# Mutating a minibinder against a DUF4783 domain

The target is a DUF4783 domain-containing protein from Crocinitomicaceae bacterium TMED16: MKVVLFYFQFLLLGTFFSGDLPYNEIAAAFEKNDATSVISYCENPVLLVVDGTEGIYNHAQASMVLMEFFKHHPGGDFDYEFQGKEEDDDIFSAARYVTETESLSVQLSFSTELSNKIQSIQIRN

The starting design is a helical minibinder of 86 residues: EVYLTRSEIRKVLKGFPDTALRQAVKFELRRKGEKKKDGRFSKEDVEKVFEEIKEKYKGLDPEWLEELEKMQKKIFELFEEKKKKQ

Modelled complex:
């Protein structure tokens, strides 16, 4: 098996490796209003600060919270404004979720020790 | 009187497991820090952050209370270390 074919195969299967953060997949899940898909990129449990709710939730609870968010904020475009590291080397991303009537700030913090999964989602006006 | 910045406190927190609980502490520090002109925390400010988190999550997981107390103790050690250098 040649090195070029090996890299090509890994690029096709990139969603199975946690070396690259799944930024495009998370954005697509937000735009599809797919709460279960967004939460599938999160650690279990995950911190949510969403729609006046703040708590540490398991995946089932977190999915319900995010489903309620999408019910009240349907059909938004999700655009990253920043992808990088904070001063303490924690991986952090900032985005906007923009519907026809509102623009919401979305902040994602990632775990780097286990799987590069989302450890917190904060959505605010 | 000794103060710590949010950055100094977050450096201490990096010594603890990368969990949703650590993120909850960081979030509360950010929230409290936004209400402060210079983002500096007194020992009393840190005590209030941990009291609020312990109250919010009490009864859910006894290991979280222990972990929060370890975090708070480590931050207080930094206050004492900085006090000695003054």
């Amino acid at each position: 098996m040649k090195v070029v074919l090996f890299y090509f195969q890994f690029l096709l299967l990139g969603t199975f490796f946690s070396g690259d953060l799944p930024y495009n997949e998370i954005a697509a899940a937000f735009e599809k209003n797919d709460a279960t898909s967004v939460i599938s990129y999160c650690e279990n449990p995950v911190l949510l600060v969403v729609d006046g709710t703040e708590g540490i939730y398991n995946h089932a609870q977190a999915s319900m919270v995010l489903m309620e968010f999408f019910k009240h904020h349907p059909g938004g475009d999700f655009d990253y404004e920043f992808q990088g590291k904070e001063e303490d080397d924690d991986i952090f991303s900032a985005a906007r979720y923009v519907t026809e009537t509102e623009s919401l700030s979305v902040q994602l913090s990632f775990s780097t020790e286990l799987s590069n999964k989302i450890q917190s989602i904060q959505i605010r006006n | 009187e000794v103060y710590l910045t949010r950055s100094e406190i977050r450096k201490v927190l990096k010594g603890f497991p990368d969990t949703a609980l650590r993120q909850a502490v960081k979030f509360e520090l950010r929230r409290k820090g936004e209400k402060k002109k210079d983002g500096r925390f007194s020992k009393e400010d840190v005590e209030k952050v941990f009291e609020e988190i312990k109250e919010k999550y009490k009864g859910l997981d006894p290991e979280w209370l222990e972990e929060l107390e370890k975090m708070q103790k480590k931050i207080f050690e930094l206050f004492e270390e900085k006090k000695k250098k003054q």

The site consists of strands and their connecting loops. It offers a hydrophobic patch at Val46, Leu47 and Ile56, an acidic cluster of Glu86, Asp88 and Asp90, and polar groups at Glu54, Ser111, Thr112 and Gln119. The binder meets it mainly with helix 2, helped by helices 1, 3 and 4 and by loops.

All structures and binding outcomes here are computer predictions, not measurements. Each round mutates the parent sequence, meaning the best design so far, and is compared with it. Mutations, always in the binder, arrive in groups, so their individual effects can only be inferred.

## Round 1

Arg22→Tyr + Arg31→His appears, in the prediction, to compromise binding severely. In the parent, these helix 2 arginines form salt bridges with the target's Asp90 and Glu54, respectively. Tyr22 only grazes Asp90, and His31 has no lasting partner. The binder's Arg10 picks up Asp90, but its Asp18 loses a hydrogen bond to the target's Ser111. Removing positive charge from this acidic surface may contribute to the loss.

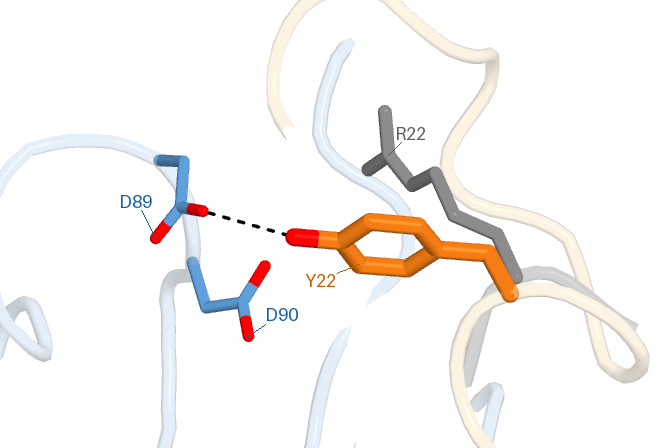
Arg22→Tyr near the target's Asp89 and Asp90, with the old side chain gray, the new one orange and target residues blue. Throughout, dashed lines are the polar contacts of just the one model drawn; some don't hold up in repeat predictions, and the text doesn't count them.

## Round 2

Leu21→Pro + Tyr57→Ile signals a large predicted loss of affinity. The parent's Leu21, in helix 2, brushes the target's Ile56, while its loop residue Tyr57 lies against Gly55 and Ile56. The variant cannot be placed reliably. Proline may distort the helix, and isoleucine lacks tyrosine's flat ring.

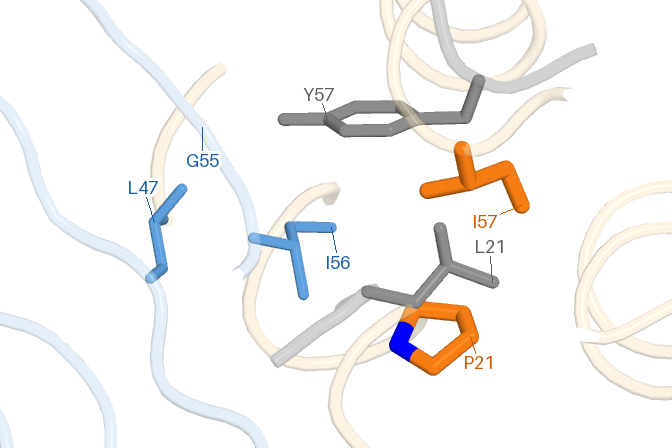
Leu21→Pro + Tyr57→Ile beside the target's Leu47, Gly55 and Ile56.

## Round 3

Asp18→Glu + Ala20→Lys + Lys26→Gln leaves a much weaker predicted binder, with no dependable binding mode. In the parent, the loop residue Asp18 hydrogen-bonds to the target's Ser111 and Thr112 backbone. On helix 2, Ala20 nestles against the target's Val46 and Ile56, and Lys26 pairs with the acidic cluster. Lengthening the aspartate, crowding the hydrophobic patch and removing a complementary charge could each do harm.

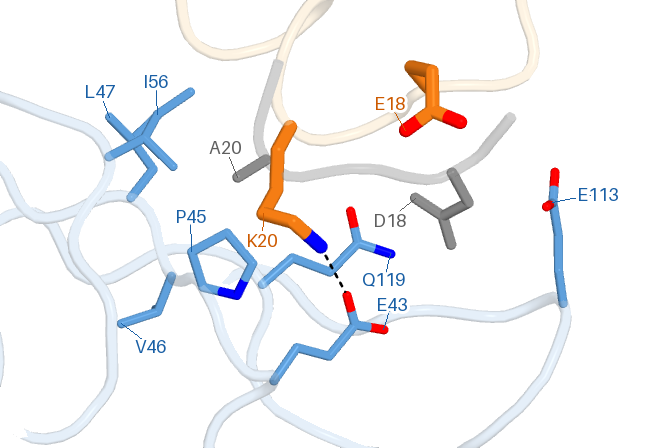
Asp18→Glu + Ala20→Lys among the target's Pro45, Val46, Ile56, Glu113 and Gln119.

## Round 4

Given Leu21→Met + Arg22→Gln + Phe27→Trp, the variant is expected to fall far short of the parent sequence in binding. Met21 improves contact with the target's Ile56, but neutral Gln22 gives up the Asp90 salt bridge. Where Phe27, on helix 2, touches the target's Val49, Glu54 and Gln122, tryptophan retains only Gln122. The larger ring may fit less well.

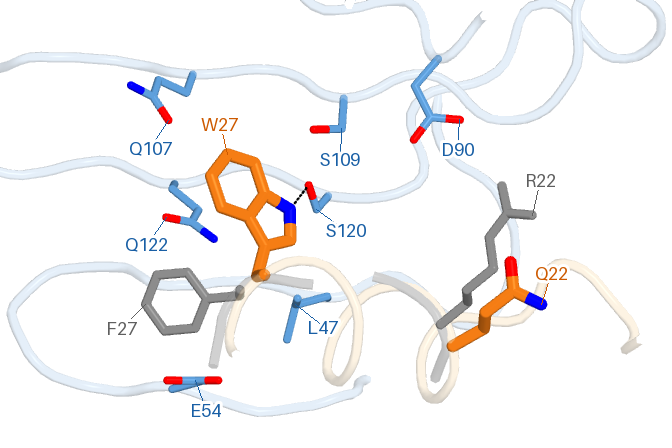
Arg22→Gln + Phe27→Trp near the target's Glu54, Asp90 and Gln122.

## Round 5

In the model, Lys14→Tyr + Asp18→Gln + Lys56→Arg appears to compromise binding. Tyr14, on helix 1, preserves lysine's hydrogen bond to the target's Asp88 backbone but cannot form its salt bridge with Asp90. Arg56, on helix 3, keeps the bridge to the target's Glu54. Gln18 abandons aspartate's hydrogen-bond network and merely skims the target's Pro45, making it a plausible source of the decline.

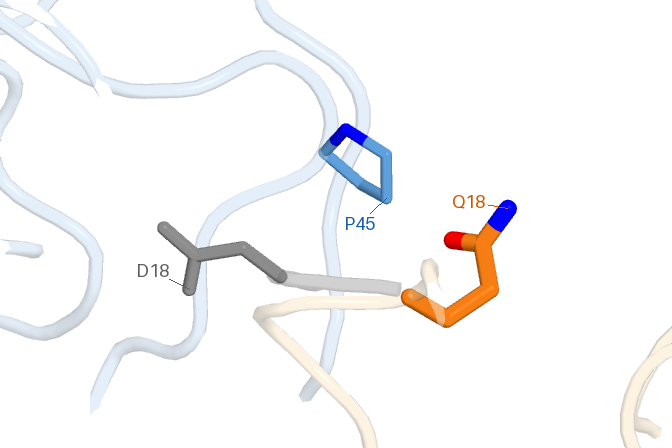
Asp18→Gln near the target's Pro45, with the old binder laid onto the new pose.

## Round 6

Ala20→Tyr + Gln23→Met + Arg30→Thr points to a steep fall in predicted affinity, and the complex becomes uncertain. On the parent's helix 2, Gln23 rests against the target's Gln119 and Arg30 hydrogen-bonds to Gln107. Methionine is less polar, threonine has little reach, and tyrosine probably overfills the space occupied by Ala20.

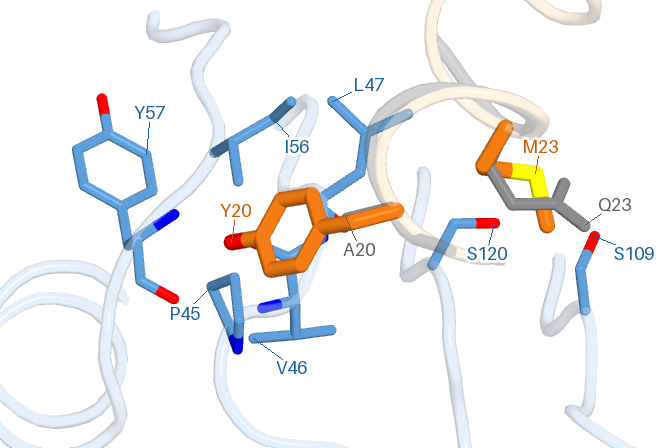
Ala20→Tyr + Gln23→Met near the target's Val46, Ile56 and Ser120, with the variant laid onto the earlier pose.

## Round 7

Arg10→Glu + Leu21→Phe + Arg22→Gln makes the binder much weaker in the prediction, with no trustworthy placement. The parent's Arg10, on helix 1, bridges to the target's Glu86 and Asp88, so glutamate would turn attraction into repulsion. The variant also removes the charge facing the target's Asp90 and adds bulk beside Ile56.

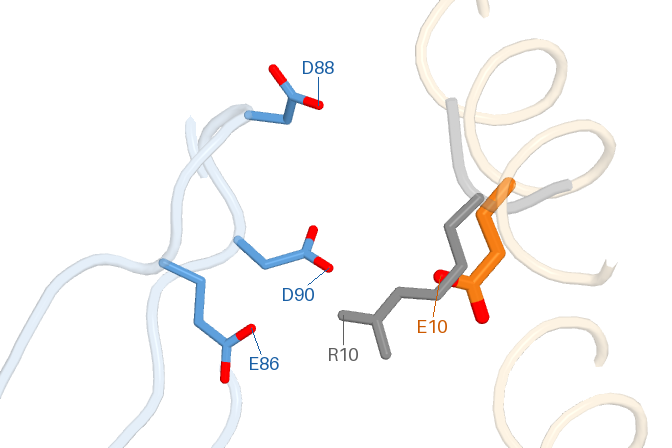
Arg10→Glu facing the target's Glu86, Asp88 and Asp90.

## Round 8

With Phe27→Tyr + Lys70→Arg, the variant is expected to surpass the parent sequence in binding. Tyr27 keeps phenylalanine's contacts with the target's Val49, Glu54 and Gln122, and position 70, on helix 4, stays clear of the target. The binder's Asp18 trades a hydrogen bond with the target's Ser111 for one with Thr112, while its Arg31 loses the Glu54 bridge. These contacts do not clearly explain the gain. Both mutations are carried forward.

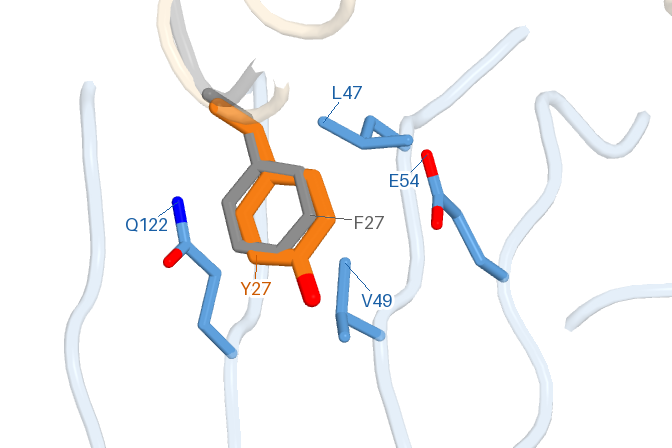
Phe27→Tyr beside the target's Val49, Glu54 and Gln122.

## Round 9

By the calculation, Arg22→Lys + Gln23→Asn + Glu34→Tyr appears to weaken binding greatly, and no convincing complex emerges. The parent's Arg22 and Gln23 both reach the target's Asp90, which shorter side chains may miss. Tyrosine also cannot replace the salt bridge between Glu34, on helix 2, and the target's Arg124.

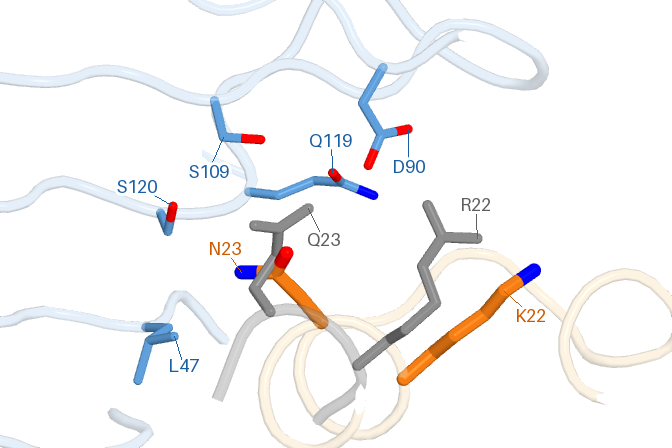
Arg22→Lys + Gln23→Asn near the target's Asp90, Gln119 and Ser120.

## Round 10

Lys14→Asn + Ala20→His + Lys26→Arg warns of a major loss in computed affinity, with the binder's position unresolved. Asparagine removes a charge paired with the target's Asp90, whereas Arg26 conserves the charge facing the acidic cluster. Histidine is another large replacement for Ala20, consistent with limited room by the target's Val46 and Ile56.

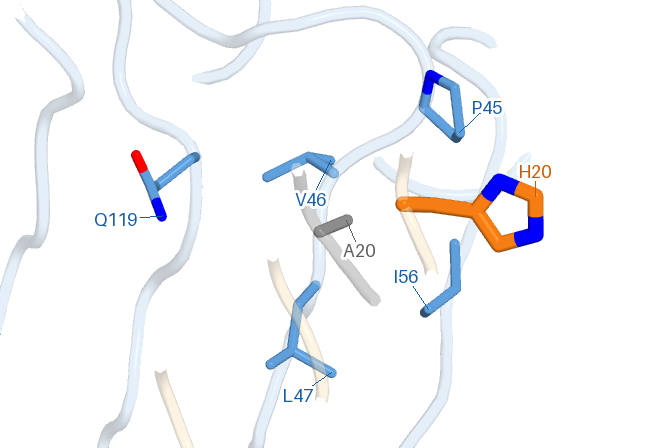
Ala20→His beside the target's Val46, Ile56 and Gln119.

## Round 11

Gln23→Arg + Ala24→Tyr + Tyr57→Phe yields a far weaker predicted binder that does not dock reliably. The parent's Ala24, on helix 2, sits against the target's Leu47, where a ring may clash. Arginine lengthens a side chain already touching the target's Gln119 and Ser120. Phe57 removes only a hydroxyl, but its effect cannot be separated out.

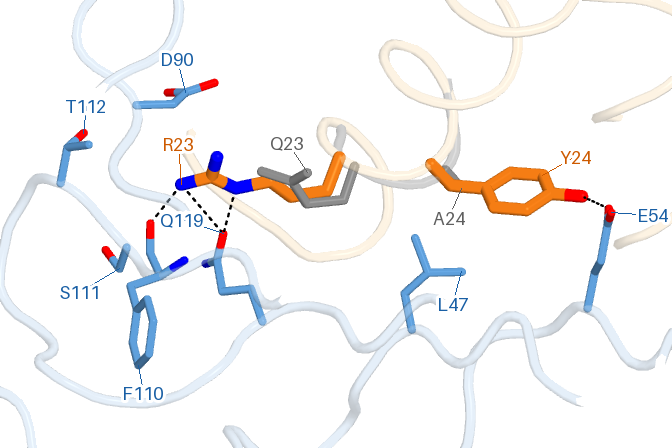
Gln23→Arg + Ala24→Tyr near the target's Leu47, Asp90 and Gln119.

## Round 12

Given Glu28→His + Tyr57→Ile + Trp64→Tyr, binding is expected to fall well below that of the parent sequence. On helix 2, His28 replaces a repulsive approach to the target's Glu54 with a hydrogen bond. However, the binder's positions 57 and 64 (helix 4) both lose their close fit to the target's Ile56, as do its Ala20 and Leu21. Uncovering that hydrophobic residue probably outweighs the new bond.

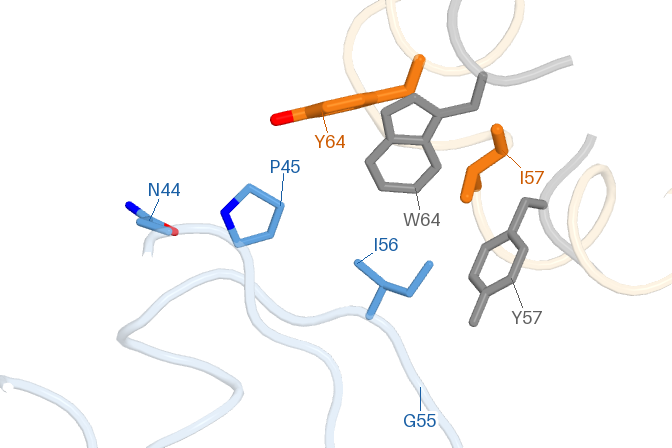
Tyr57→Ile + Trp64→Tyr around the target's Pro45, Gly55 and Ile56.

## Round 13

In the prediction, Leu21→Thr + Arg22→Tyr + Lys26→Glu appears to damage binding badly. The smaller Thr21 scarcely reaches the target's Ile56. Tyr22 loses the Asp90 salt bridge, and Glu26 loses lysine's bridges to the whole acidic cluster, which would be expected to repel it. The binder's Asp18 also releases the target's Thr112.

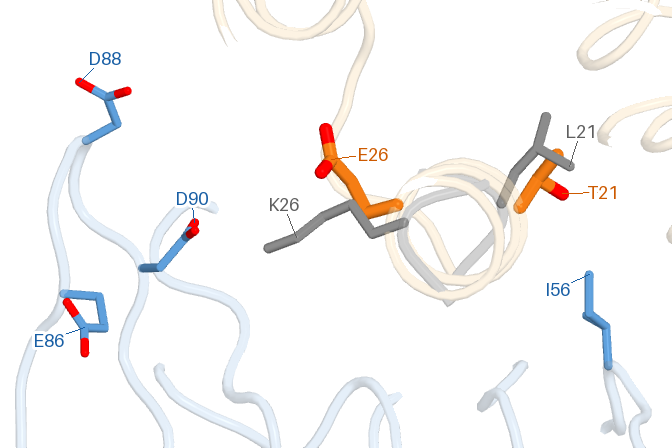
Leu21→Thr + Lys26→Glu near the target's Ile56, Glu86, Asp88 and Asp90.

## Round 14

Ala20→Gly + Glu52→Lys + Trp64→Met signals a predicted gain in affinity. The binder shifts on the target, and Gly20 exchanges alanine's contacts for a backbone-to-backbone hydrogen bond with the target's Pro45. Lacking a side chain may let it approach more closely. Flexible Met64 extends tryptophan's contact with the target's Ile56 to include Pro45 and Tyr57. Position 52, on helix 3, makes no lasting contact before or after.

Elsewhere, the binder's Arg6 gains a salt bridge to the target's Glu87, while its Arg10 and Lys14 lose bridges to Glu86 and Asp90, respectively. All three mutations are carried forward.

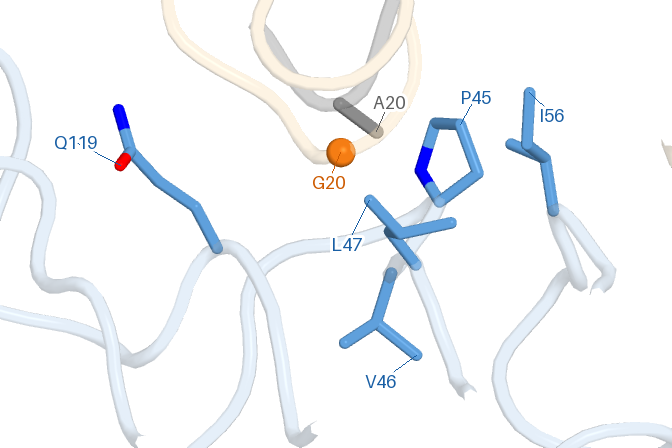
Ala20→Gly beside the target's Pro45, Val46 and Ile56.

## Round 15

Asp18→Glu + Gln23→Asn + Ile53→Val leaves the binder much weaker by prediction, without a credible placement. The parent's Asp18 now hydrogen-bonds to the target's Ser111 and Gln119, a geometry that a longer side chain may upset. The other mutations shorten Gln23, which lies against the target's Gln119, and Ile53, on helix 3, which just reaches Ile56.

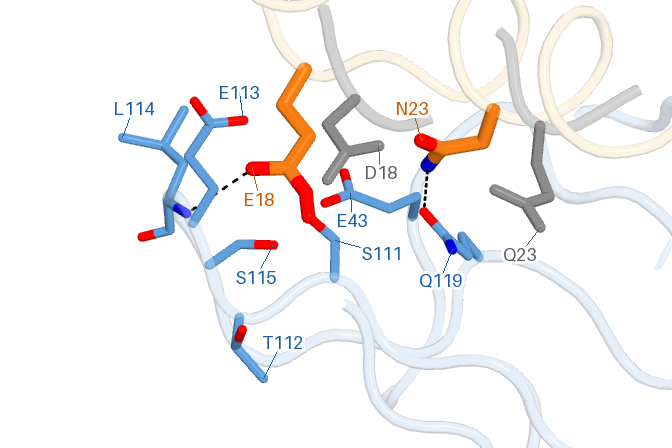
Asp18→Glu + Gln23→Asn near the target's Ser111, Glu113 and Gln119.

## Round 16

With Asp18→Asn + Tyr57→Lys, the variant is expected to bind far less well than the parent sequence. The pose moves, and Asn18 lies against the target's Pro45 instead of bonding to Ser111 and Gln119. Lys57 gains a salt bridge to the target's Glu54 but loses tyrosine's contact with Ile56. The binder's Gly20 also loses its backbone bond. The added charge pairing seems a poor exchange for these interactions.

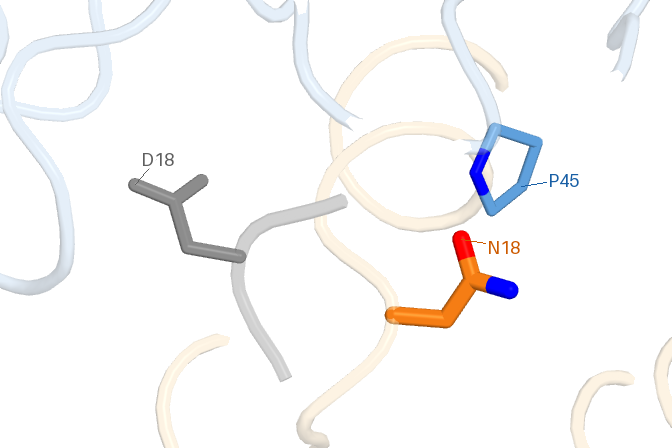
Asp18→Asn near the target's Pro45, with the old binder laid onto the new pose.

## Round 17

According to the model, Arg22→Thr + Tyr27→Ile + Lys58→Asn appears to boost binding. In this parent, Arg22 pairs with the target's Glu113 rather than Asp90; threonine gives that up and only brushes Gln119. Tyr27 no longer has a steady partner, and isoleucine lightly touches the target's Leu47 and Gln122. The binder's loop residue Asn58 retains the backbone hydrogen bonds to the target's Glu54 and Ile56, losing lysine's contact with Thr53.

These local changes explain little. The gain may come from helix 1, where Arg6 forms a salt bridge to the target's Asp88 and Arg10 to Asp90. All three mutations are kept.

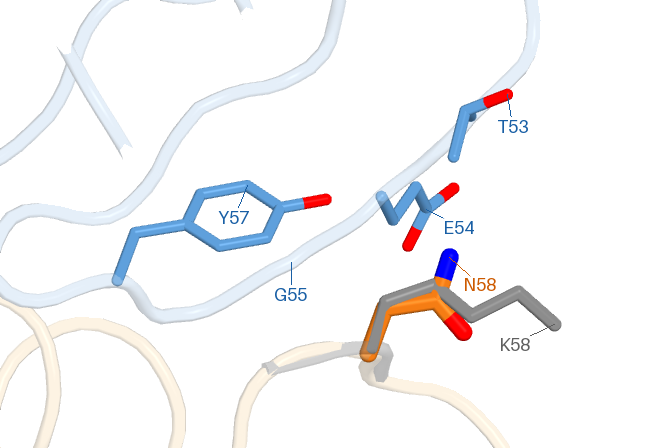
Lys58→Asn beside the target's Thr53, Glu54, Gly55 and Tyr57.

## Round 18

Arg10→His + Thr19→Glu + Ile53→Tyr indicates a large drop in predicted affinity, and the binding mode is uncertain. Mostly neutral histidine is unlikely to sustain arginine's bridges to the target's Asp88 and Asp90. The parent's loop residue Thr19 rests against the target's Glu43 and Pro45, so glutamate risks repulsion. Tyr53 adds bulk near the target's Ile56.

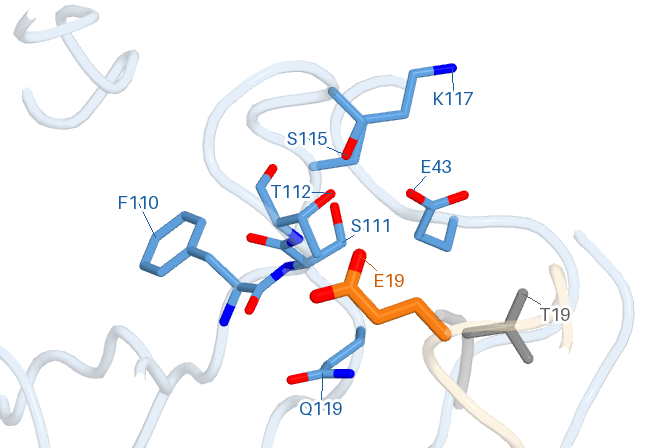
Thr19→Glu near the target's Glu43, Ser111 and Lys117, with the variant laid onto the earlier pose.

## The final design

The best design comes from round 17 and carries Ala20→Gly + Arg22→Thr + Phe27→Ile + Glu52→Lys + Lys58→Asn + Trp64→Met + Lys70→Arg. It is predicted to bind far better than the starting design, with a confidently modelled interface.

Its sequence is: EVYLTRSEIRKVLKGFPDTGLTQAVKIELRRKGEKKKDGRFSKEDVEKVFEKIKEKYNGLDPEMLEELERMQKKIFELFEEKKKKQ

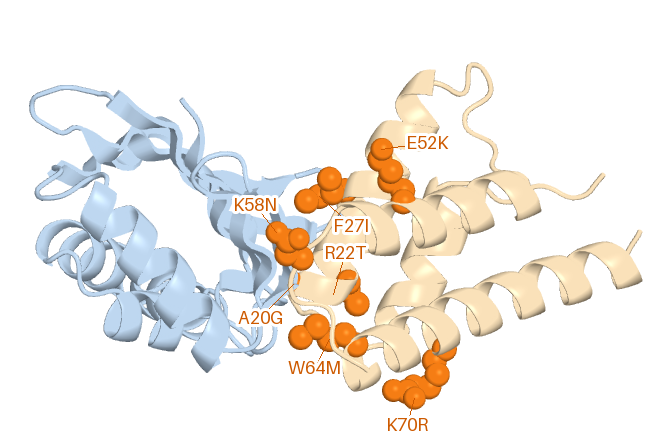
The final complex, with the target pale blue, the binder pale orange and side chains that differ from the start as orange spheres.

## What the target wants from a binder

The predictions favor hydrophobic cover around the target's Ile56, supplied by the binder's Leu21, Ala24, Tyr57, Leu60 and Met64. Small side chains suit binder positions 20 and 24. Backbone hydrogen bonds border this patch, from the binder's Gly20 to the target's Pro45 and from its Asn58 to the target's Glu54 and Ile56.

They also favor positive charge opposite the target's Asp88 and Asp90, from the binder's Arg6, Arg10 and Lys26, and opposite Glu54, from its Lys56. Aspartate at binder position 18 and glutamine at 23 supply hydrogen bonds around the target's Ser109, Thr112 and Gln119. Every variant replacing either fares worse, although always alongside other mutations. In the final pose, binder position 22 needs no charge and position 27 no aromatic ring.

The changes to avoid, on these predictions, are bulk at binder positions 20 and 24, proline within helix 2, acidic side chains facing the acidic cluster, and new polar contacts bought by uncovering the target's Ile56.